# A nanobody against antibiotic biosynthesis monooxygenase

The target, antibiotic biosynthesis monooxygenase: MVKKAIWVMLKAKPGKEAEVEAFLSQGGAMANEEPLTVNWYGVKIAPGMYGVFDTFADEEGRDAHLNGEIAKALMASAPDLFSNEIKIEKMEVLASK

The starting nanobody: QVQLVESGGGMVQPGGSLRLSCAASGFALREAENSWVRRAPGKGPEWVSTINPGGGGTSYADSVKGRFTISRDNAKNTLYLQMNSLKPEDTALYYCATLLRRRGGITLHWGQGTQVTVSS

Predicted complex (target, then binder):
Amino acid sequence: MVKKAIWVMLKAKPGKEAEVEAFLSQGGAMANEEPLTVNWYGVKIAPGMYGVFDTFADEEGRDAHLNGEIAKALMASAPDLFSNEIKIEKMEVLASK
Amino acid sequence: QVQLVESGGGMVQPGGSLRLSCAASGFALREAENSWVRRAPGKGPEWVSTINPGGGGTSYADSVKGRFTISRDNAKNTLYLQMNSLKPEDTALYYCATLLRRRGGITLHWGQGTQVTVSS
Repeated sequence: MVKKAIWVMLKAKPGKEAEVEAFLSQGGAMANEEPLTVNWYGVKIAPGMYGVFDTFADEEGRDAHLNGEIAKALMASAPDLFSNEIKIEKMEVLASK
Repeated sequence: QVQLVESGGGMVQPGGSLRLSCAASGFALREAENSWVRRAPGKGPEWVSTINPGGGGTSYADSVKGRFTISRDNAKNTLYLQMNSLKPEDTALYYCATLLRRRGGITLHWGQGTQVTVSS
């Protein structure tokens, strides 16, 4: 059913790890209000390194997410929380279960 | 190399006005989604306003609607925030942020910020 995805890698600024984890928890709660976002995962990759993987049935759902409240929250929080260049990678889902 | 430089901040009395500028280089503002964001002392960051690419429109946080106006001068490649009827609650570091669509994806960029202080 899902055919489109987004991946974003997020590196916390030193000392901001707890705040980033709280930000990701809030993002998960906000994703529940997005009817076209099928799956949304905030993940910890390693100490200080995080990511978000989310999936959609089509381009319409992905575009709605990118124009939504989670995207606004990321834009507002990024200068304070993250040290990496933030790239929002659009992906095609080749397989899912 | 994308660069965003804010200016125009300062001290102003309640009820006053300020105009912030964000000079952009390395890309055309007309082709990007551009936003103003602020961070008040001791508070979390807050999205303020966005202007969409081309003629796609503008949006504002409820706390600033009717008082703030976002605009863009394509010839100068500069984003503006006109702030009227300023309140002490508007005291914050203001910065511009850009969602830049490129071949291969979308990247997020922001400037260093300009301080606005509203007090008697």

The site comprised a helical stretch of the target, including Met75 and Pro79, and an adjacent strand running from Ile86 to Lys90. The nanobody's framework lay against the helical part, with its Arg39 forming a salt bridge to target Asp80. Its third complementarity-determining region (CDR3) followed the strand, where binder Ile106 and Leu108 made backbone hydrogen bonds to target Ile88 and Ile86, respectively. Numbering is sequential along each chain and follows no antibody scheme.

However plausible, all structures and binding effects described here were computed, not measured. Each step was compared with the working design, the best variant up to that point.

## Leu99→Met

When Leu99→Met was assessed, the binder was predicted to perform much like the starting design. This CDR3 leucine rested against target Met75, and methionine did the same, while binder Leu108 gained a contact with target Ile88. One nonpolar side chain apparently stood in for another of similar size. Leucine was retained.

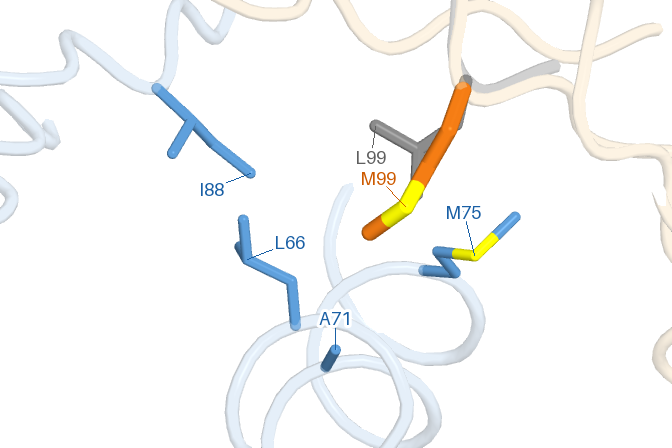
Leu99→Met, with the old side chain in gray, the new one in orange, and target Leu66, Ala71, Met75 and Ile88 in blue. The close-ups each come from a single predicted structure, whose polar contacts are dashed; the text goes by what most predictions agree on, which may be fewer bonds.

## Gly105→Thr

Introducing Gly105→Thr led to tighter predicted binding. Glycine at this CDR3 position only grazed target Ile88, and threonine lightly brushed Lys87, Ile88 and Glu89. The clearer gains lay elsewhere: binder Ile106 met target Lys90, binder His109 hydrogen-bonded to target Glu85, and binder Trp110 reached target Asn84. Being branched at the β-carbon, threonine may have steadied an extended backbone suited to strand pairing. The mutation entered the working design.

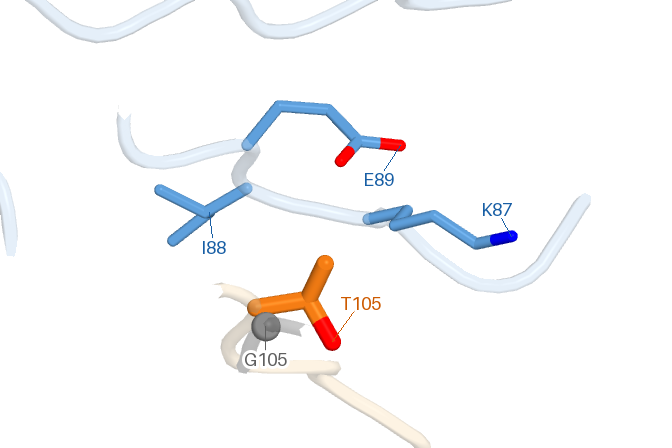
Gly105→Thr beside target Lys87, Ile88 and Glu89.

## Ser35→Thr

With Ser35→Thr, the nanobody was expected to bind less tightly. The CDR1 serine had only skimmed target Met75, whereas threonine packed against it. However, binder Val37 lost Met75, binder Ile106 lost target Leu66, and the hydrogen bond from binder His109 disappeared. The added methyl group may have crowded the methionine and shifted the surrounding fit. Serine stayed.

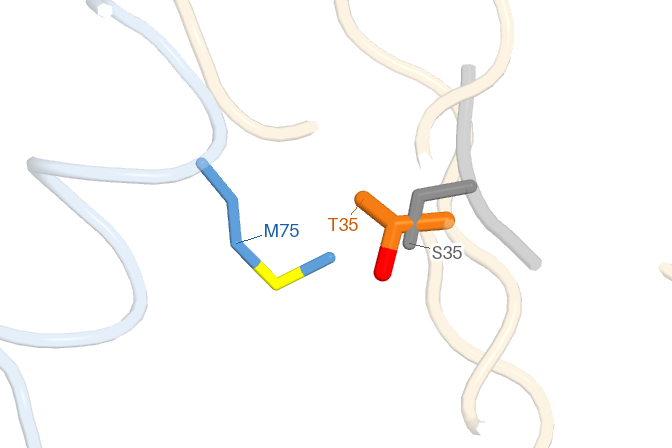
Ser35→Thr beside target Met75.

## Leu99→Glu

The binder received Leu99→Glu, and the computed outcome was a decline in binding. Glutamate still touched target Met75, but binder Val37 and Leu108 no longer did. Binder His109 also lost its hydrogen bond, although binder Tyr95 gained one to the backbone of target Ala76. Since methionine had been tolerated here, the likely cost was placing a charge against a nonpolar surface. The mutation was set aside.

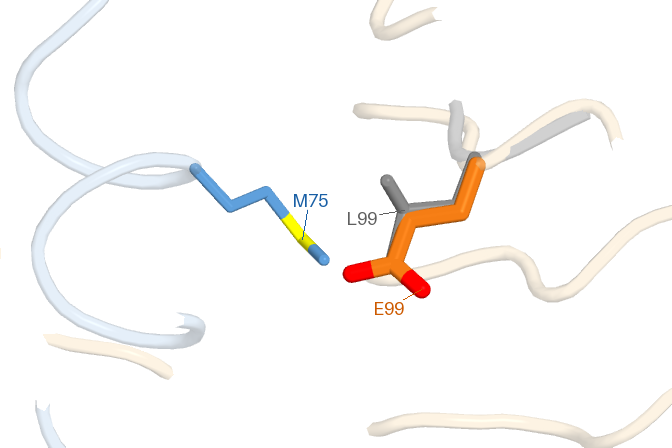
Leu99→Glu beside target Met75.

## Thr105→Ile

The prediction was that Thr105→Ile weakened binding. Isoleucine settled against target Lys87, replacing threonine's light contacts along the strand, but target Glu85 lost both its hydrogen bond with binder His109 and its packing with binder Trp110. Isoleucine is also β-branched, so branching alone could not explain threonine's advantage. A smaller, polar side chain may have better suited the charged surroundings, and threonine was kept.

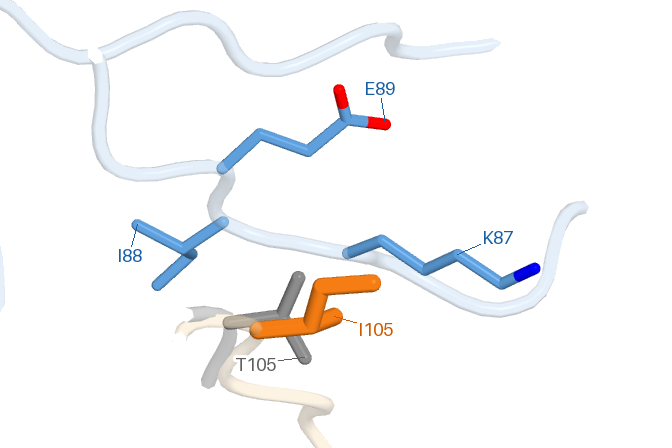
Thr105→Ile beside target Lys87, Ile88 and Glu89.

## Thr105→Ile and Leu108→Val

Assessed with both Thr105→Ile and Leu108→Val, the binder was predicted to fall far short of the working design. Leu108 had packed against target Met75 and Ile86, bridging helix and strand. The variant could not be placed reliably on the target, so no new contacts could explain the result. The decline exceeded that for Thr105→Ile alone, suggesting that the shorter valine added a penalty. Neither mutation was kept.

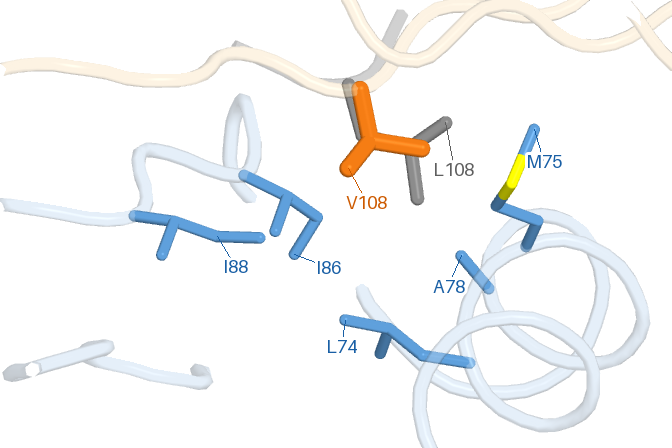
Leu108→Val with target Leu74, Met75, Ala78, Ile86 and Ile88.

## Asn52→Lys and His109→Tyr

Introducing Asn52→Lys with His109→Tyr gave tighter modelled binding. In CDR2, Asn52 had made no consistent contact, while the longer lysine just reached target Asn67. In CDR3, tyrosine preserved histidine's packing against target Glu85 but not its hydrogen bond, and binder Thr107 also came against that glutamate.

There were losses too: binder Gly104 gave up a backbone hydrogen bond to target Lys90, and binder Ile106 parted from target Leu66 and Lys90. The contacts did not clearly explain the gain, and neither mutation could be credited alone. Both were carried forward.

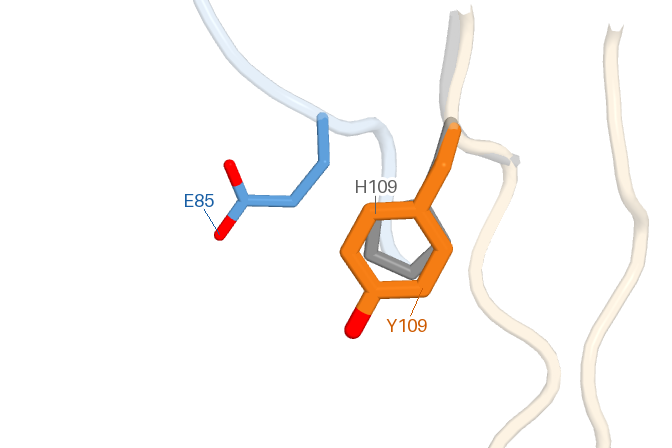
His109→Tyr beside target Glu85.

## Arg101→Glu

With Arg101→Glu, the nanobody was expected to bind more tightly. The CDR3 arginine had held a positive charge near target Lys90, and glutamate replaced that pairing with a salt bridge. Binder Gly104 recovered its backbone bond to Lys90, and binder Ile106 again met target Leu66 and Lys90, although binder Leu99 left target Met75. Relief of repulsion probably let the loop settle along the strand. Glutamate joined the working design.

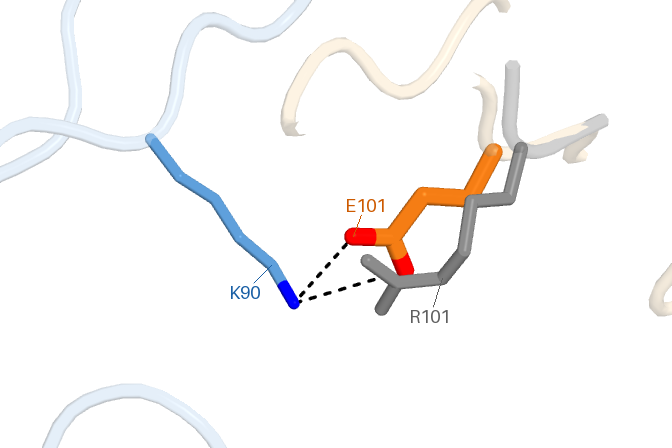
Arg101→Glu beside target Lys90.

## Ala97→Tyr

The next mutation was Ala97→Tyr, and the computed outcome was a large decline. At the base of CDR3, alanine had fitted against target Met75. Tyrosine kept that contact, hydrogen-bonded to the methionine's backbone and reached target Pro79. Yet framework residues Val37, Pro45 and Trp47 lost target Met75, Ser77 and Lys72, respectively. The large ring seemed to wedge the framework away from the helix, and alanine was retained.

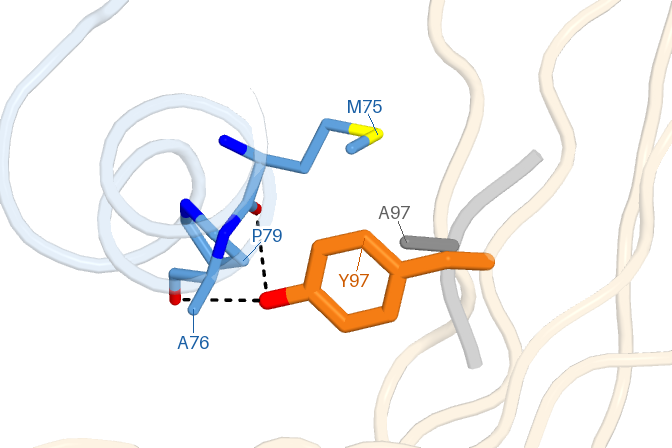
Ala97→Tyr with target Met75, Ala76 and Pro79.

## Ser35→Leu

Ser35→Leu was predicted to weaken binding greatly. Serine by now packed against target Met75, as did its replacement. Binder Leu99 and Leu108 gained contacts, but binder Val37 and Ala97 both lost Met75, and binder Ile106 lost target Lys90. Together with the milder decline for threonine, this suggested a confined space in which the penalty grew with side-chain size. Serine again stayed.

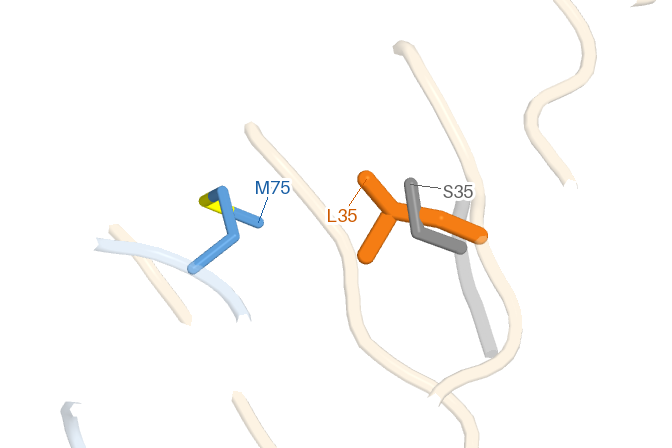
Ser35→Leu beside target Met75.

## Gly104→Asp and Leu108→Ile

On assessment of Gly104→Asp with Leu108→Ile, the binder was predicted to underperform the working design. Both positions kept their backbone hydrogen bonds to the target strand. Isoleucine still packed against target Ile86 but touched Leu74 in place of Met75, while binder Val37, Trp47 and Lys52 lost their respective contacts with target Met75, Lys72 and Asn67. Either altered branching at 108 or the loss of glycine's flexibility could have been responsible. The pair was dropped.

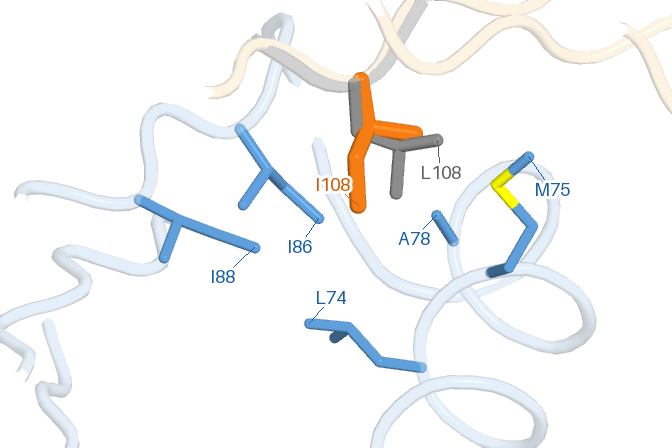
Leu108→Ile with target Leu74, Met75, Ala78, Ile86 and Ile88.

## Gly57→Ala

Introducing Gly57→Ala left predicted binding about level. Neither residue at this CDR2 position made lasting contact with the target, so the added methyl group presumably lay outside the interface. The working design kept glycine.

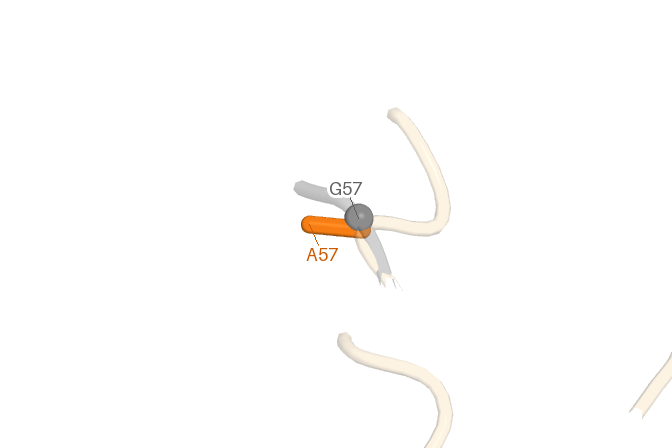
Gly57→Ala, with no target residue near enough to be drawn.

## Glu101→Gln

With Glu101→Gln, the nanobody was expected to bind about as tightly as before. The salt bridge to target Lys90 became a hydrogen bond, and binder Leu99 regained target Met75. Because a neutral amide served about as well, the earlier gain at this position probably owed more to removing arginine than to adding a negative charge. Glutamate remained.

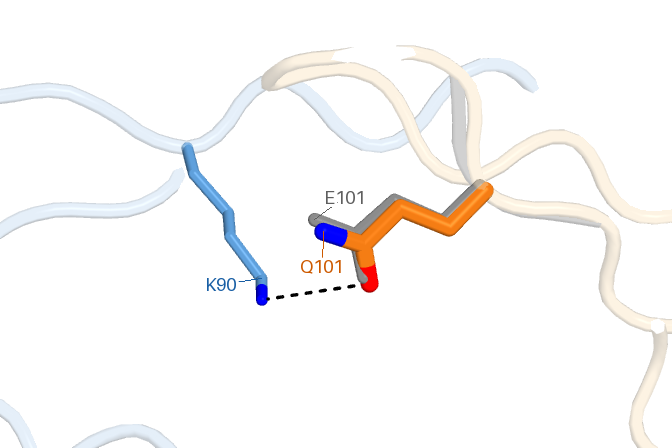
Glu101→Gln beside target Lys90.

## Tyr109→Asn

This step brought Tyr109→Asn, and the computed outcome was essentially no change. Tyrosine's packing against target Glu85 gave way to a hydrogen bond, and binder Leu99 again touched target Met75. The two ways of meeting the glutamate appeared roughly equivalent, implying that an aromatic ring was not essential. Tyrosine stayed in the working design.

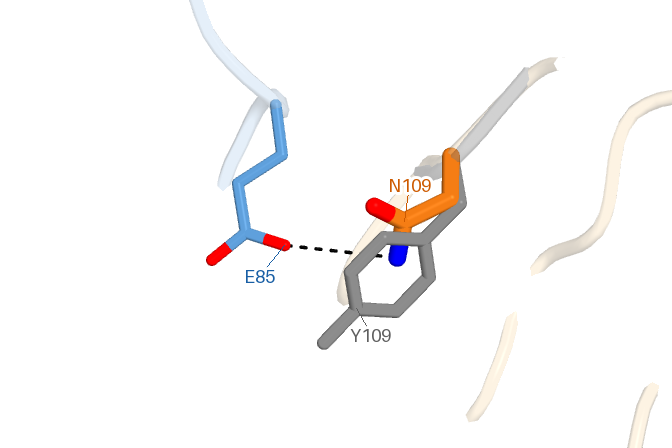
Tyr109→Asn beside target Glu85.

## Thr105→Tyr and Leu108→Val

The prediction for Thr105→Tyr with Leu108→Val was much weaker binding. In the working design, Thr105 packed against target Lys87 and Glu89 and hydrogen-bonded to the latter; tyrosine kept only the packing. Valine preserved the backbone bond and packing with target Ile86 but lost target Met75, as did binder Val37 and Ala97, although binder Leu99 gained it. Both variants containing Val108 had thus fared very poorly, consistent with a side chain too short to span the site, though valine was never tested alone. Neither mutation was adopted.

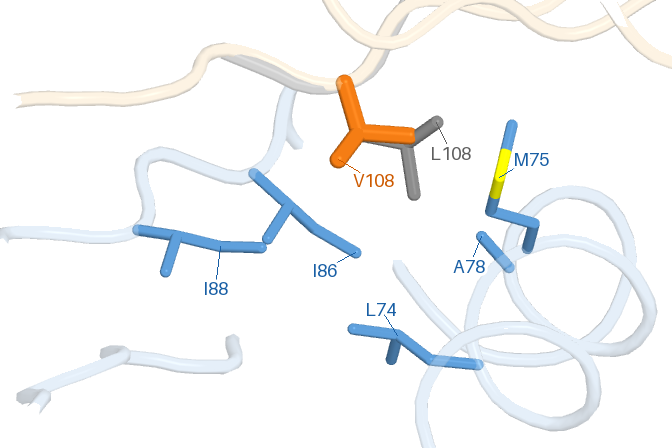
Leu108→Val with target Leu74, Met75, Ala78, Ile86 and Ile88.

## Leu108→Phe

When Leu108→Phe was assessed, the binder was predicted to trail the working design. Phenylalanine kept leucine's contacts and added target Ala78, and binder Leu99 met target Met75. However, binder Val37 lost target Met75 and Ala76, and binder Pro45 lost target Ser77. As at position 97, extra bulk seemed to gain local contact at the framework's expense. Leucine was retained.

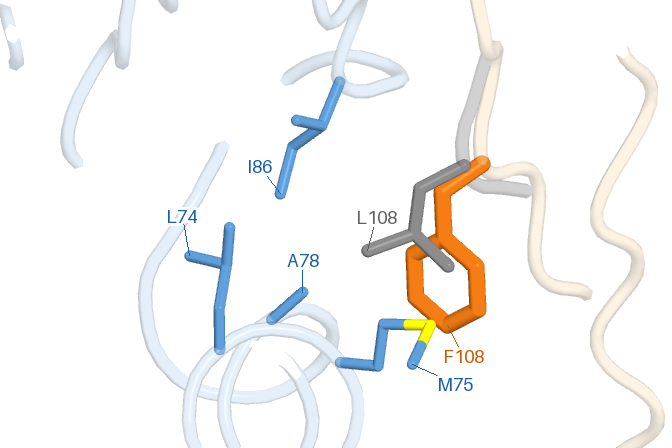
Leu108→Phe with target Leu74, Met75, Ala78 and Ile86.

## The final design and the target's preferences

The best design overall carried Asn52→Lys, Arg101→Glu, Gly105→Thr and His109→Tyr. It was predicted to bind far better than the starting nanobody, and its interface was modelled with confidence.

Its sequence: QVQLVESGGGMVQPGGSLRLSCAASGFALREAENSWVRRAPGKGPEWVSTIKPGGGGTSYADSVKGRFTISRDNAKNTLYLQMNSLKPEDTALYYCATLLERRGTITLYWGQGTQVTVSS

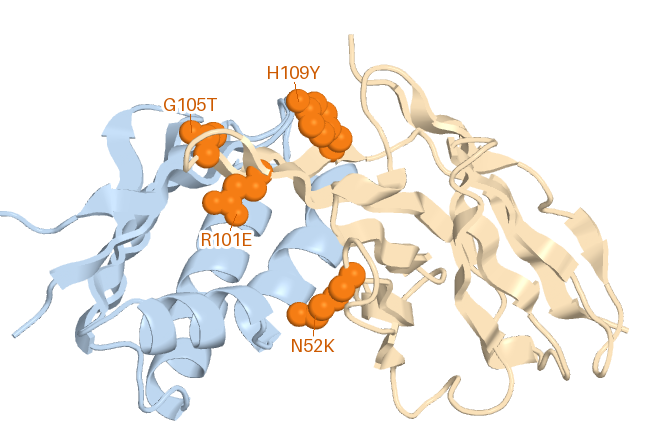
The final complex, with the target in pale blue, the binder in pale orange and the side chains that differ from the start as orange spheres.

The predictions favored a binder that held the target's strand and helix together. Binder Gly104, Ile106 and Leu108 paired through their backbones with target Lys90, Ile88 and Ile86. Framework Val37, Pro45, Trp47, Tyr95 and Trp110 supplied nonpolar and aromatic packing against the helical region, while Arg39 paired with target Asp80, although these framework positions were never varied.

Around target Met75, the favored binder residues were small at 35 and 97, nonpolar at 99, and leucine at 108. Along the strand, the predictions preferred threonine at binder position 105 and glutamate or glutamine at 101. Position 109 accepted tyrosine or asparagine, and Lys52, which finally hydrogen-bonded to target Asn67, was supported only as part of a pair. The predictions argued against a positive charge facing target Lys90, a negative charge beside target Met75, and added bulk at binder positions 35, 97 or 108, where larger side chains repeatedly cost framework contacts with the helix.